# Changes to a nanobody designed against a barstar family protein

The target was a barstar family protein from *Cypionkella* sp.

Target sequence: MKTQADIQATRPAIQIEIKGASISSIAGFYREINRVFMAGEDWVLGDSLDALSDMLYGGYGVAAGGGAVVILWSDMAQSRAALGVEATRGWLLAKLNTPGKFDRVAVQAQLDALERGDGPSYFAIIESIFAEHPRFQIVQA

Starting nanobody, numbered sequentially along the chain: EVQLVESGGGLVQTGDSLRLSCAASGSTSNIDAMAWFRQAPGKQRELVARVFSDGSTRYADFAKVRFTISRDTAKQTVYLQMSSLRPEDTAVYYCAVHKGYQLYWGQGTQVTVSS

The two are predicted to dock like this:
């Protein structure tokens, strides 16, 4: 895990902004991700947590080149609320309504955990994904 | 520079299986991961699966049930075994290689699943 000092010692950090006030839904989150991270690409990243994780692994978009990235996430509390329990429930229910495409047992277990208060919101999953990629540091604003 | 050649695409029917292959050539040292993406006309490009140099894998959620990624390290070749294909799997499938913090793309192979 790199500290702020380690990031500064190895490479100049790229600073970008996620405009949290523009994120009112899961689809809105991916529109903002594409706007900020994929601007230099001639294709559009798909709207999924797996696509997000892959992009942060690197090789394209802002993640190309391997350098440290500081992400200013303005109005992050607003994003957290928009991607909270209700959005997460809707996402999991949509998967359950798509027979044969997703592992139904696993999706039902996620939904059950969410309803008990034991499972993460969509926003919490996003935070975990960013945390797996320490070259990306989120700064709440 | 890495060059990628996909093969194995084609026209199949709902319920069929298909195996895609992608051979990497050229400067293939230090390949960190190999992957498959797909893109239907007018749609976003999405990850299907990735296999890392240590043999670990990651799958998109839609792919976990029906698709399997594997690699042959000696041949620097990645495979995508697709089963129980559906019309919504119709797309151009792109091979990709992660090397030196860069992603290199193949030209793609068309998979068409008729009902």
């Amino acid at each position: 895990m790199k500290t702020q000092a380690d990031i500064q010692a190895t490479r100049p950090a790229i600073q970008i902004e996620i405009k949290g006030a523009s994120i009112s839904s899961i689809a809105g989150f991916y529109r903002e991700i594409n706007r900020v991270f994929m601007a230099g690409e001639d294709w559009v990243l798909g709207d999924s947590l797996d696509a997000l994780s892959d992009m942060l692994y690197g090789g394209y978009g802002v993640a190309a080149g391997g350098g440290a990235v500081v992400i200013l996430w303005s109005d992050m509390a607003q994003s957290r609320a928009a991607l909270g329990v209700e959005a997460t429930r809707g996402w999991l229910l949509a998967k359950l309504n798509t027979p044969g495409k997703f592992d139904r047992v696993a999706v039902q277990a996620q939904l059950d955990a969410l309803e008990r208060g034991d499972g993460p919101s969509y926003f919490a999953i996003i935070e975990s994904i960013f945390a797996e990629h320490p070259r990306f540091q989120i700064v709440q604003a | 520079e890495v060059q990628l050649v996909e093969s194995g695409g084609g026209l199949v029917q709902t319920g069929d299986s298909l195996r895609l292959s992608c051979a990497a050539s050229g400067s293939t040292s230090n390949i960190d991961a190999m992957a498959w993406f797909r893109q239907a006309p007018g749609k976003q490009r999405e990850l299907v699966a990735r296999v890392f140099s240590d043999g670990s894998t990651r799958y998109a959620d839609f792919a976990k049930v029906r698709f399997t990624i594997s690699r042959d390290t000696a041949k620097q070749t990645v495979y995508l075994q697709m089963s129980s294909l559906r019309p919504e799997d119709t797309a151009v499938y792109y091979c990709a290689v992660h090397k030196g913090y860069q992603l290199y793309w193949g030209q793609g192979t068309q998979v068409t699943v008729s009902s």

All structures and outcomes were computed predictions, and nothing was measured in a laboratory.

## Trial 1: Y59→F + Y101→N

Y59→F + Y101→N ranked better than the starting design and became the incumbent. Binder position 59, in CDR2, only grazed target D50 with either side chain. In CDR3, N101 stayed against target G65 but lost the tyrosine's backbone hydrogen bond to it and the contact with G66. Binder A33 also left target Y57. These losses did not explain the gain.

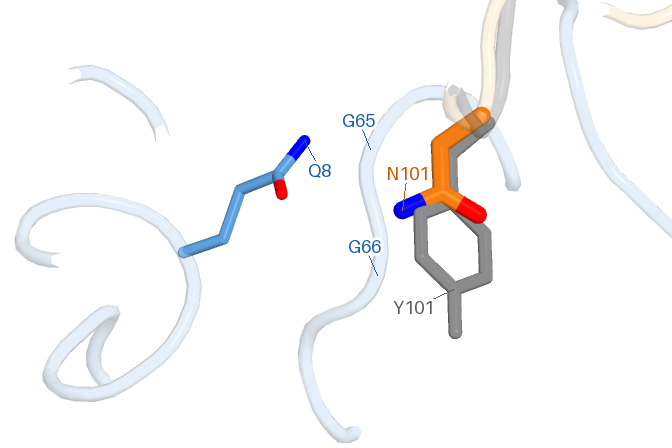
Y101→N near target Q8, G65 and G66, with the old side chain gray, the new one orange and target residues blue. Here and below, any dashes link polar atoms that lie close in one sampled model; the text follows the consensus of the predictions, so the two can differ.

## Trial 2: R58→Y

R58→Y, in CDR2, was predicted to bind far more weakly and was discarded. The arginine had formed a hydrogen bond with target S53, and the variant could not be placed reliably. A flexible cation probably suited this patch, flanked by target D50 and D54, better than a neutral ring.

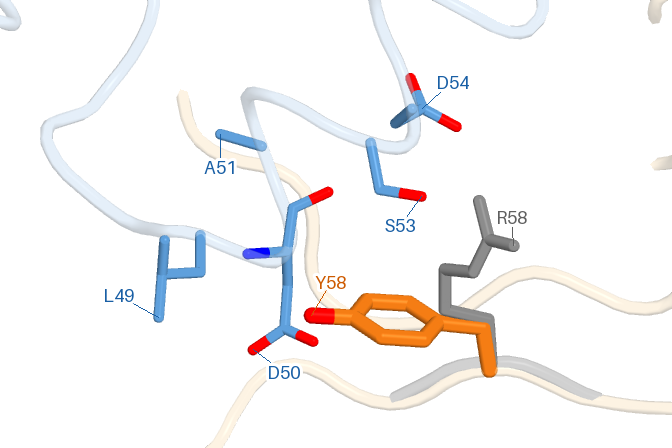
R58→Y overlaid on the earlier pose, near target D50, S53 and D54.

## Trial 3: F52→V + H98→F

F52→V + H98→F was expected to reduce affinity greatly, so the incumbent stayed. Binder F52 (CDR2) and H98 (CDR3) had both rested against target Y57, and H98 had hydrogen-bonded to the target's G58 backbone. No dependable binding mode emerged. Valine removed a ring and phenylalanine a hydrogen-bonding group, and either loss could have mattered.

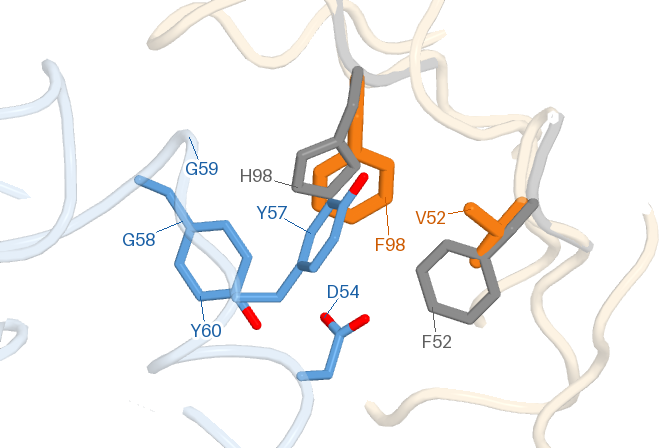
F52→V + H98→F overlaid on the earlier pose, near target D54, Y57, G58 and Y60.

## Trial 4: D32→S

The CDR1 change D32→S ranked worse and was not kept. The aspartate had only brushed target Y57, yet the variant's placement was uncertain. So marginal a contact offered little explanation.

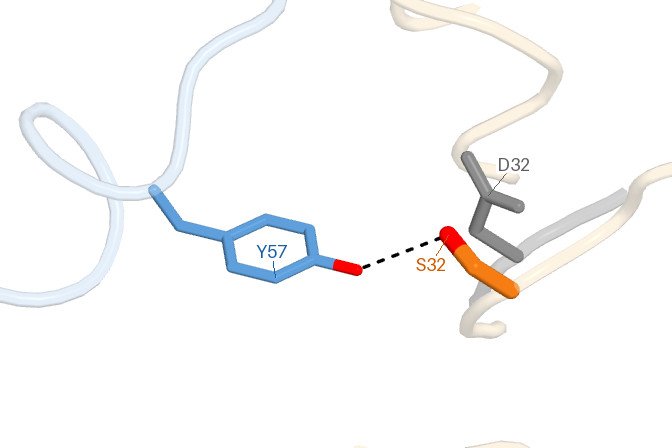
D32→S beside target Y57.

## Trial 5: R50→E + N101→Y

R50→E + N101→Y was predicted to destabilize the complex severely and was dropped. Binder R50, in CDR2, had formed a salt bridge with target D54, while N101 had touched target G65. The variant found no convincing position. Repulsion between the new glutamate and target D54 was a plausible cause, although the return to tyrosine at 101 was not tested separately.

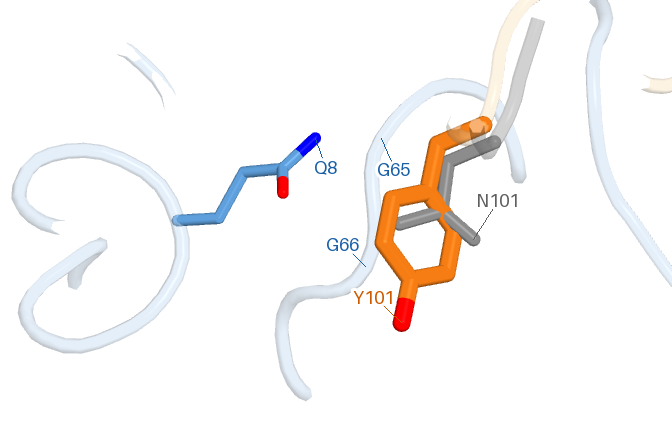
N101→Y overlaid on the earlier pose, near target Q8, G65 and G66.

## Trial 6: Q102→Y

With Q102→Y, in CDR3, the nanobody was predicted to bind far more tightly and became the incumbent. Glutamine had scarcely reached target G59, whereas tyrosine lay against target A64 and G65, small residues that a flat ring can cover. In CDR1, D32 gained a hydrogen bond to target Y57 and A33 regained contact with it, so the benefit may have involved both loops.

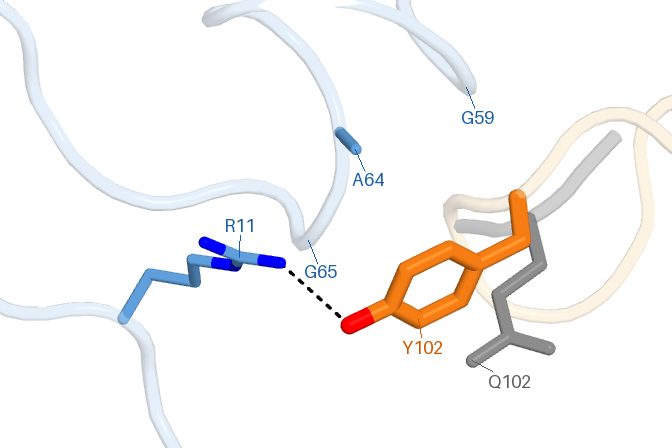
Q102→Y among target R11, G59, A64 and G65.

## Trial 7: A33→V

A33→V was expected to enhance affinity and was carried forward. Both CDR1 side chains contacted target Y57, but valine presumably offered the ring more nonpolar surface. Binder R50 gained a salt bridge to target D50 and a hydrogen bond to S53, and binder L47 shifted from target D54 to A51. Hydrogen bonds from binder D32 to target Y57 and from the binder's D61 backbone to target D50 were lost.

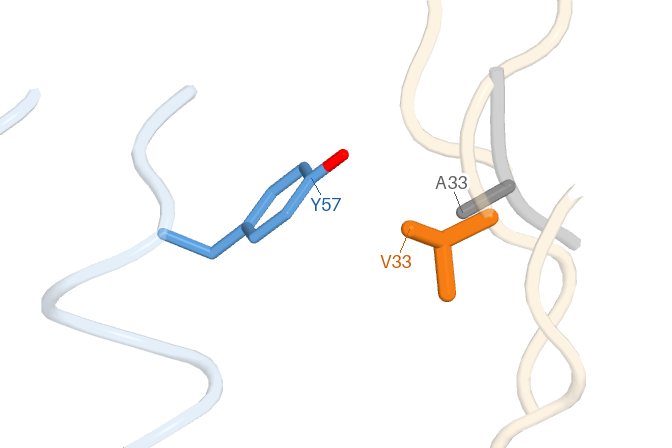
A33→V next to target Y57.

## Trial 8: R50→Y + F59→P

R50→Y + F59→P ranked far worse and was rejected. The nanobody adopted a different pose. Whereas its R50 had engaged target D50, S53 and D54, Y50 hydrogen-bonded to target R89 and E115 and lay against L93 and L111. Binder F59 had grazed target D50, but P59 made no consistent contact. The lost charge, proline's backbone constraint or both may have disfavored the original site.

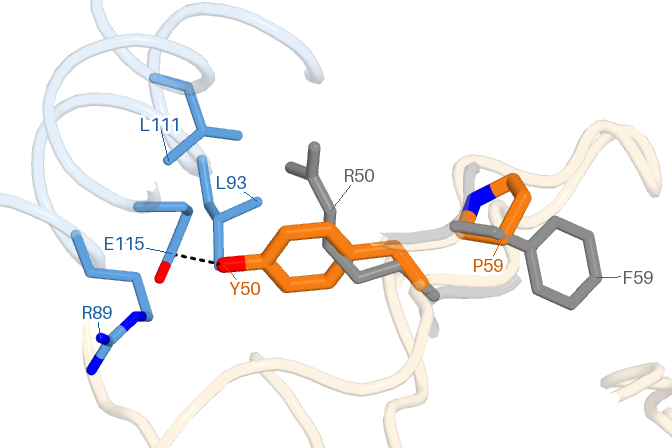
R50→Y + F59→P near target R89, L93, L111 and E115, with the old binder overlaid on the new pose.

## Trial 9: H98→L

H98→L was expected to hurt badly, leaving the incumbent in place. The histidine had hydrogen-bonded to target D54 and the G58 backbone while leaning on Y57. With leucine, the modelled complex was unreliable. Its side chain could form neither bond, suggesting that this site needed polarity as well as bulk.

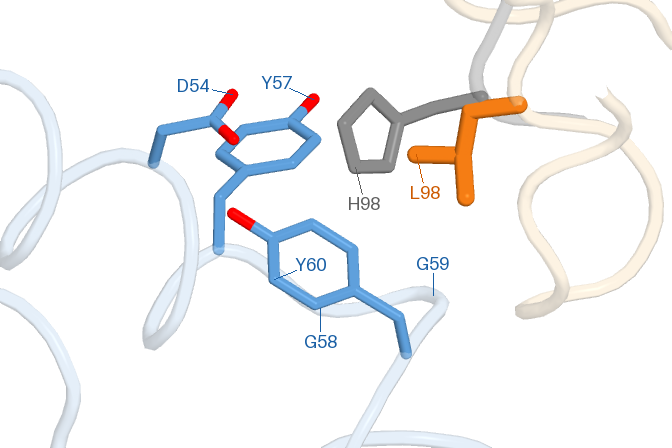
H98→L among target D54, Y57, G58, G59 and Y60.

## Trial 10: D32→L

D32→L was predicted to bind much more weakly and was set aside. The aspartate by now rested against target Y57, and the leucine variant had no well-defined placement. The carboxylate may have supported the shape of CDR1, although the contacts did not establish this.

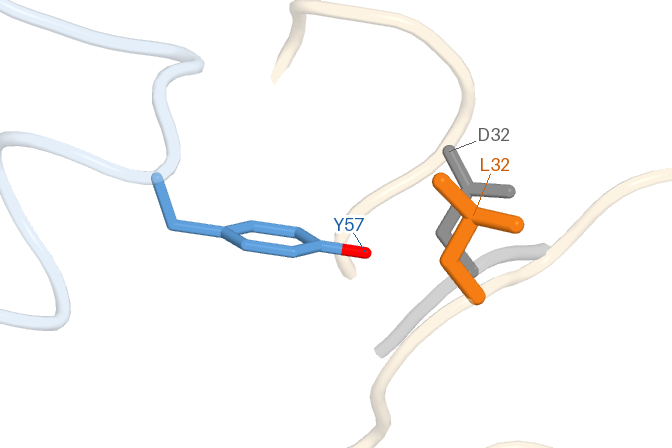
D32→L beside target Y57.

## Trial 11: F52→Y

F52→Y was predicted to destabilize the complex strongly and was not retained. Phenylalanine had lain against target Y57, but the variant could not be positioned with confidence. Because tyrosine added only a hydroxyl, the site may have lacked room or a polar partner for that group.

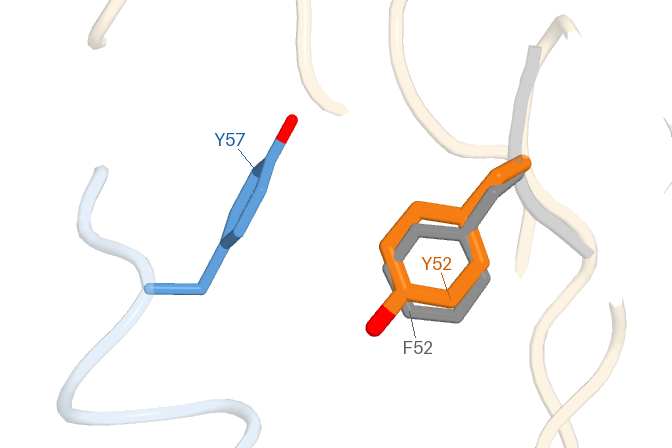
F52→Y alongside target Y57.

## Trial 12: D32→A

D32→A ranked far worse, and the incumbent remained. The change shortened a side chain that had contacted target Y57, and no trustworthy arrangement resulted. With serine, leucine and alanine all disfavored, aspartate's charge or specific geometry seemed more important than size alone.

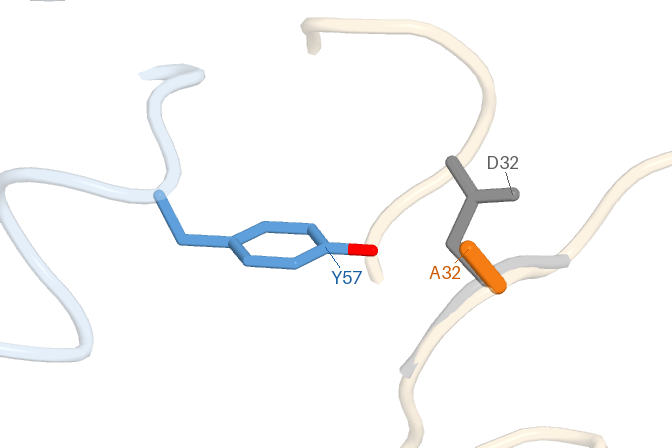
D32→A overlaid on the earlier pose, beside target Y57.

## Trial 13: L103→A

L103→A, in CDR3, was predicted to stabilize the complex and was adopted. Leucine had contacted target G59 and Y60. Alanine kept only G59 and formed a backbone-to-backbone hydrogen bond with it. In the binder's framework, W105 now reached target Y60, and F37 and L47 met target D54. The smaller side chain may have let the surfaces settle closer.

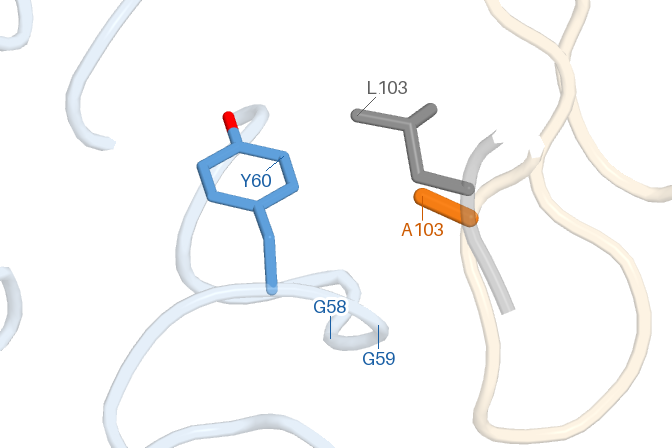
L103→A near target G58, G59 and Y60.

## Trial 14: R50→K + Y102→H

R50→K + Y102→H was expected to reduce affinity sharply and was discarded. Lysine formed a salt bridge with target D54 but lacked arginine's bonds to target D50 and S53. Histidine gave up target G65 and only skimmed G59. Binder H98 lost its packing against target D54, while binder D32 gained contact with Y57. Lysine may have been unable to span several partners as arginine did, but neither change was isolated.

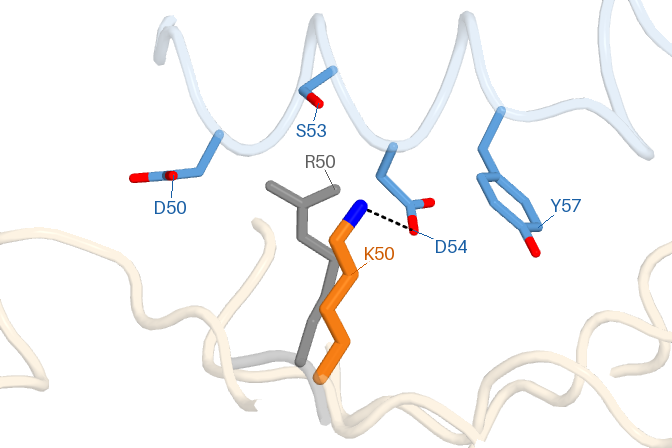
R50→K among target D50, S53, D54 and Y57.

## Trial 15: A35→S

A35→S, in CDR1, was expected to hurt and was not kept. Alanine had made only marginal contact with target D54. Serine hydrogen-bonded to it, and binder N101 gained a backbone bond to target G59. The added bonds did not explain the result, though burying a hydroxyl may have cost more than they returned.

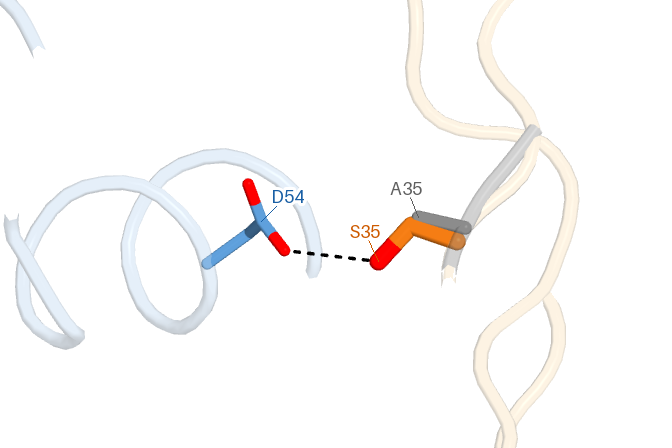
A35→S next to target D54.

## Trial 16: R50→N

With R50→N, the design was predicted to bind far more weakly, so arginine was retained. It had spanned target D50, S53 and D54, whereas the shorter, neutral asparagine yielded no reliable complex. This single change supported the inference that the acidic patch called for a long, positively charged side chain.

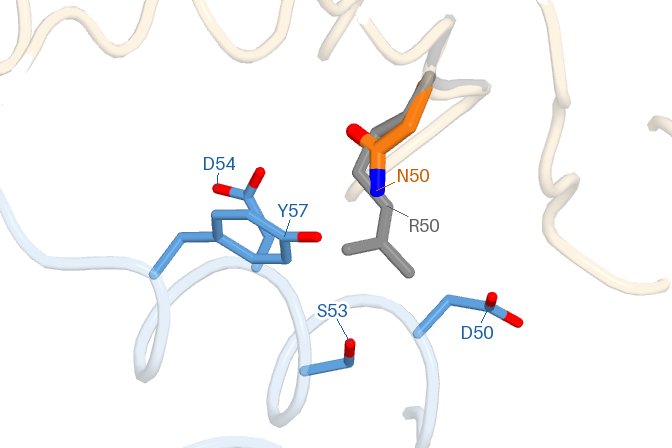
R50→N overlaid on the earlier pose, near target D50, S53, D54 and Y57.

## Trial 17: F59→I + Y102→N

F59→I + Y102→N ranked better and became the incumbent. Isoleucine, like phenylalanine, only grazed target D50. Binder N102 exchanged tyrosine's contact with target G65 for glancing ones with G58 and G59, and binder N101 gained a backbone hydrogen bond to target G59. A better fit of CDR3 may have contributed, but the changes were not separated, and the same bond had appeared with A35→S.

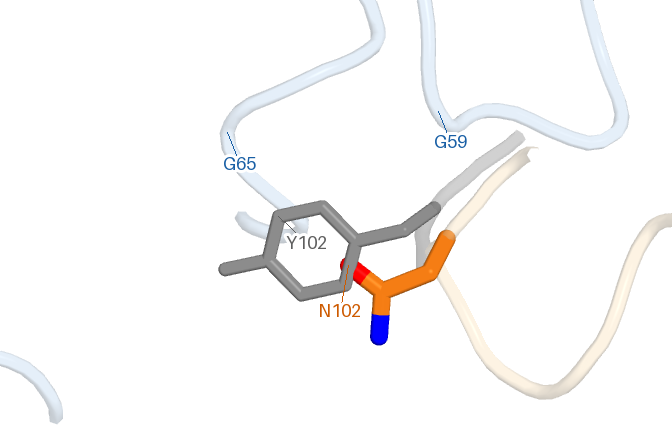
Y102→N near target G59 and G65.

## The final design and what the target wants

The best design came from trial 17 and ranked far better than the start, with a confidently predicted interface. It carried A33→V + Y59→I + Y101→N + Q102→N + L103→A.

Final sequence: EVQLVESGGGLVQTGDSLRLSCAASGSTSNIDVMAWFRQAPGKQRELVARVFSDGSTRIADFAKVRFTISRDTAKQTVYLQMSSLRPEDTAVYYCAVHKGNNAYWGQGTQVTVSS

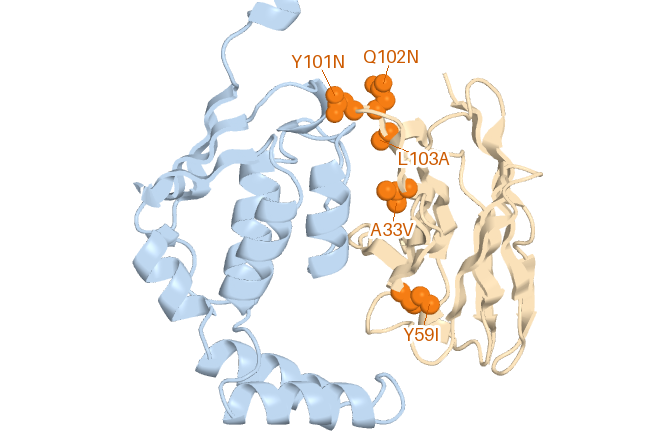
The final complex, with the target pale blue, the binder pale orange and side chains that differ from the start as orange spheres.

The predictions favored arginines at binder positions 50 and 58, facing the target's acidic helix around D50 and D54. Around target Y57 they favored nonpolar V33 and F52 on the binder, together with H98, whose polar ring also bonded to target D54 and G58. Aspartate was preferred at binder position 32 despite its sparse contacts.

Along the target's glycine-rich loop, the predictions favored a small residue at binder position 103 and hydrogen bonds to the target backbone, as N101 made with G59 and G66. Tyrosine at binder position 102 ranked far above glutamine, but a ring was not required in the final combination. The untested framework supplied further contacts: binder Q44, R45 and W105 met the target's W43 to D47 loop, and binder D61 paired with target K95.

The predictions argued against replacing binder R50, R58, H98 or D32 with any of the residues tried, and against adding a hydroxyl at binder positions 35 or 52, even though at 35 it made a new hydrogen bond.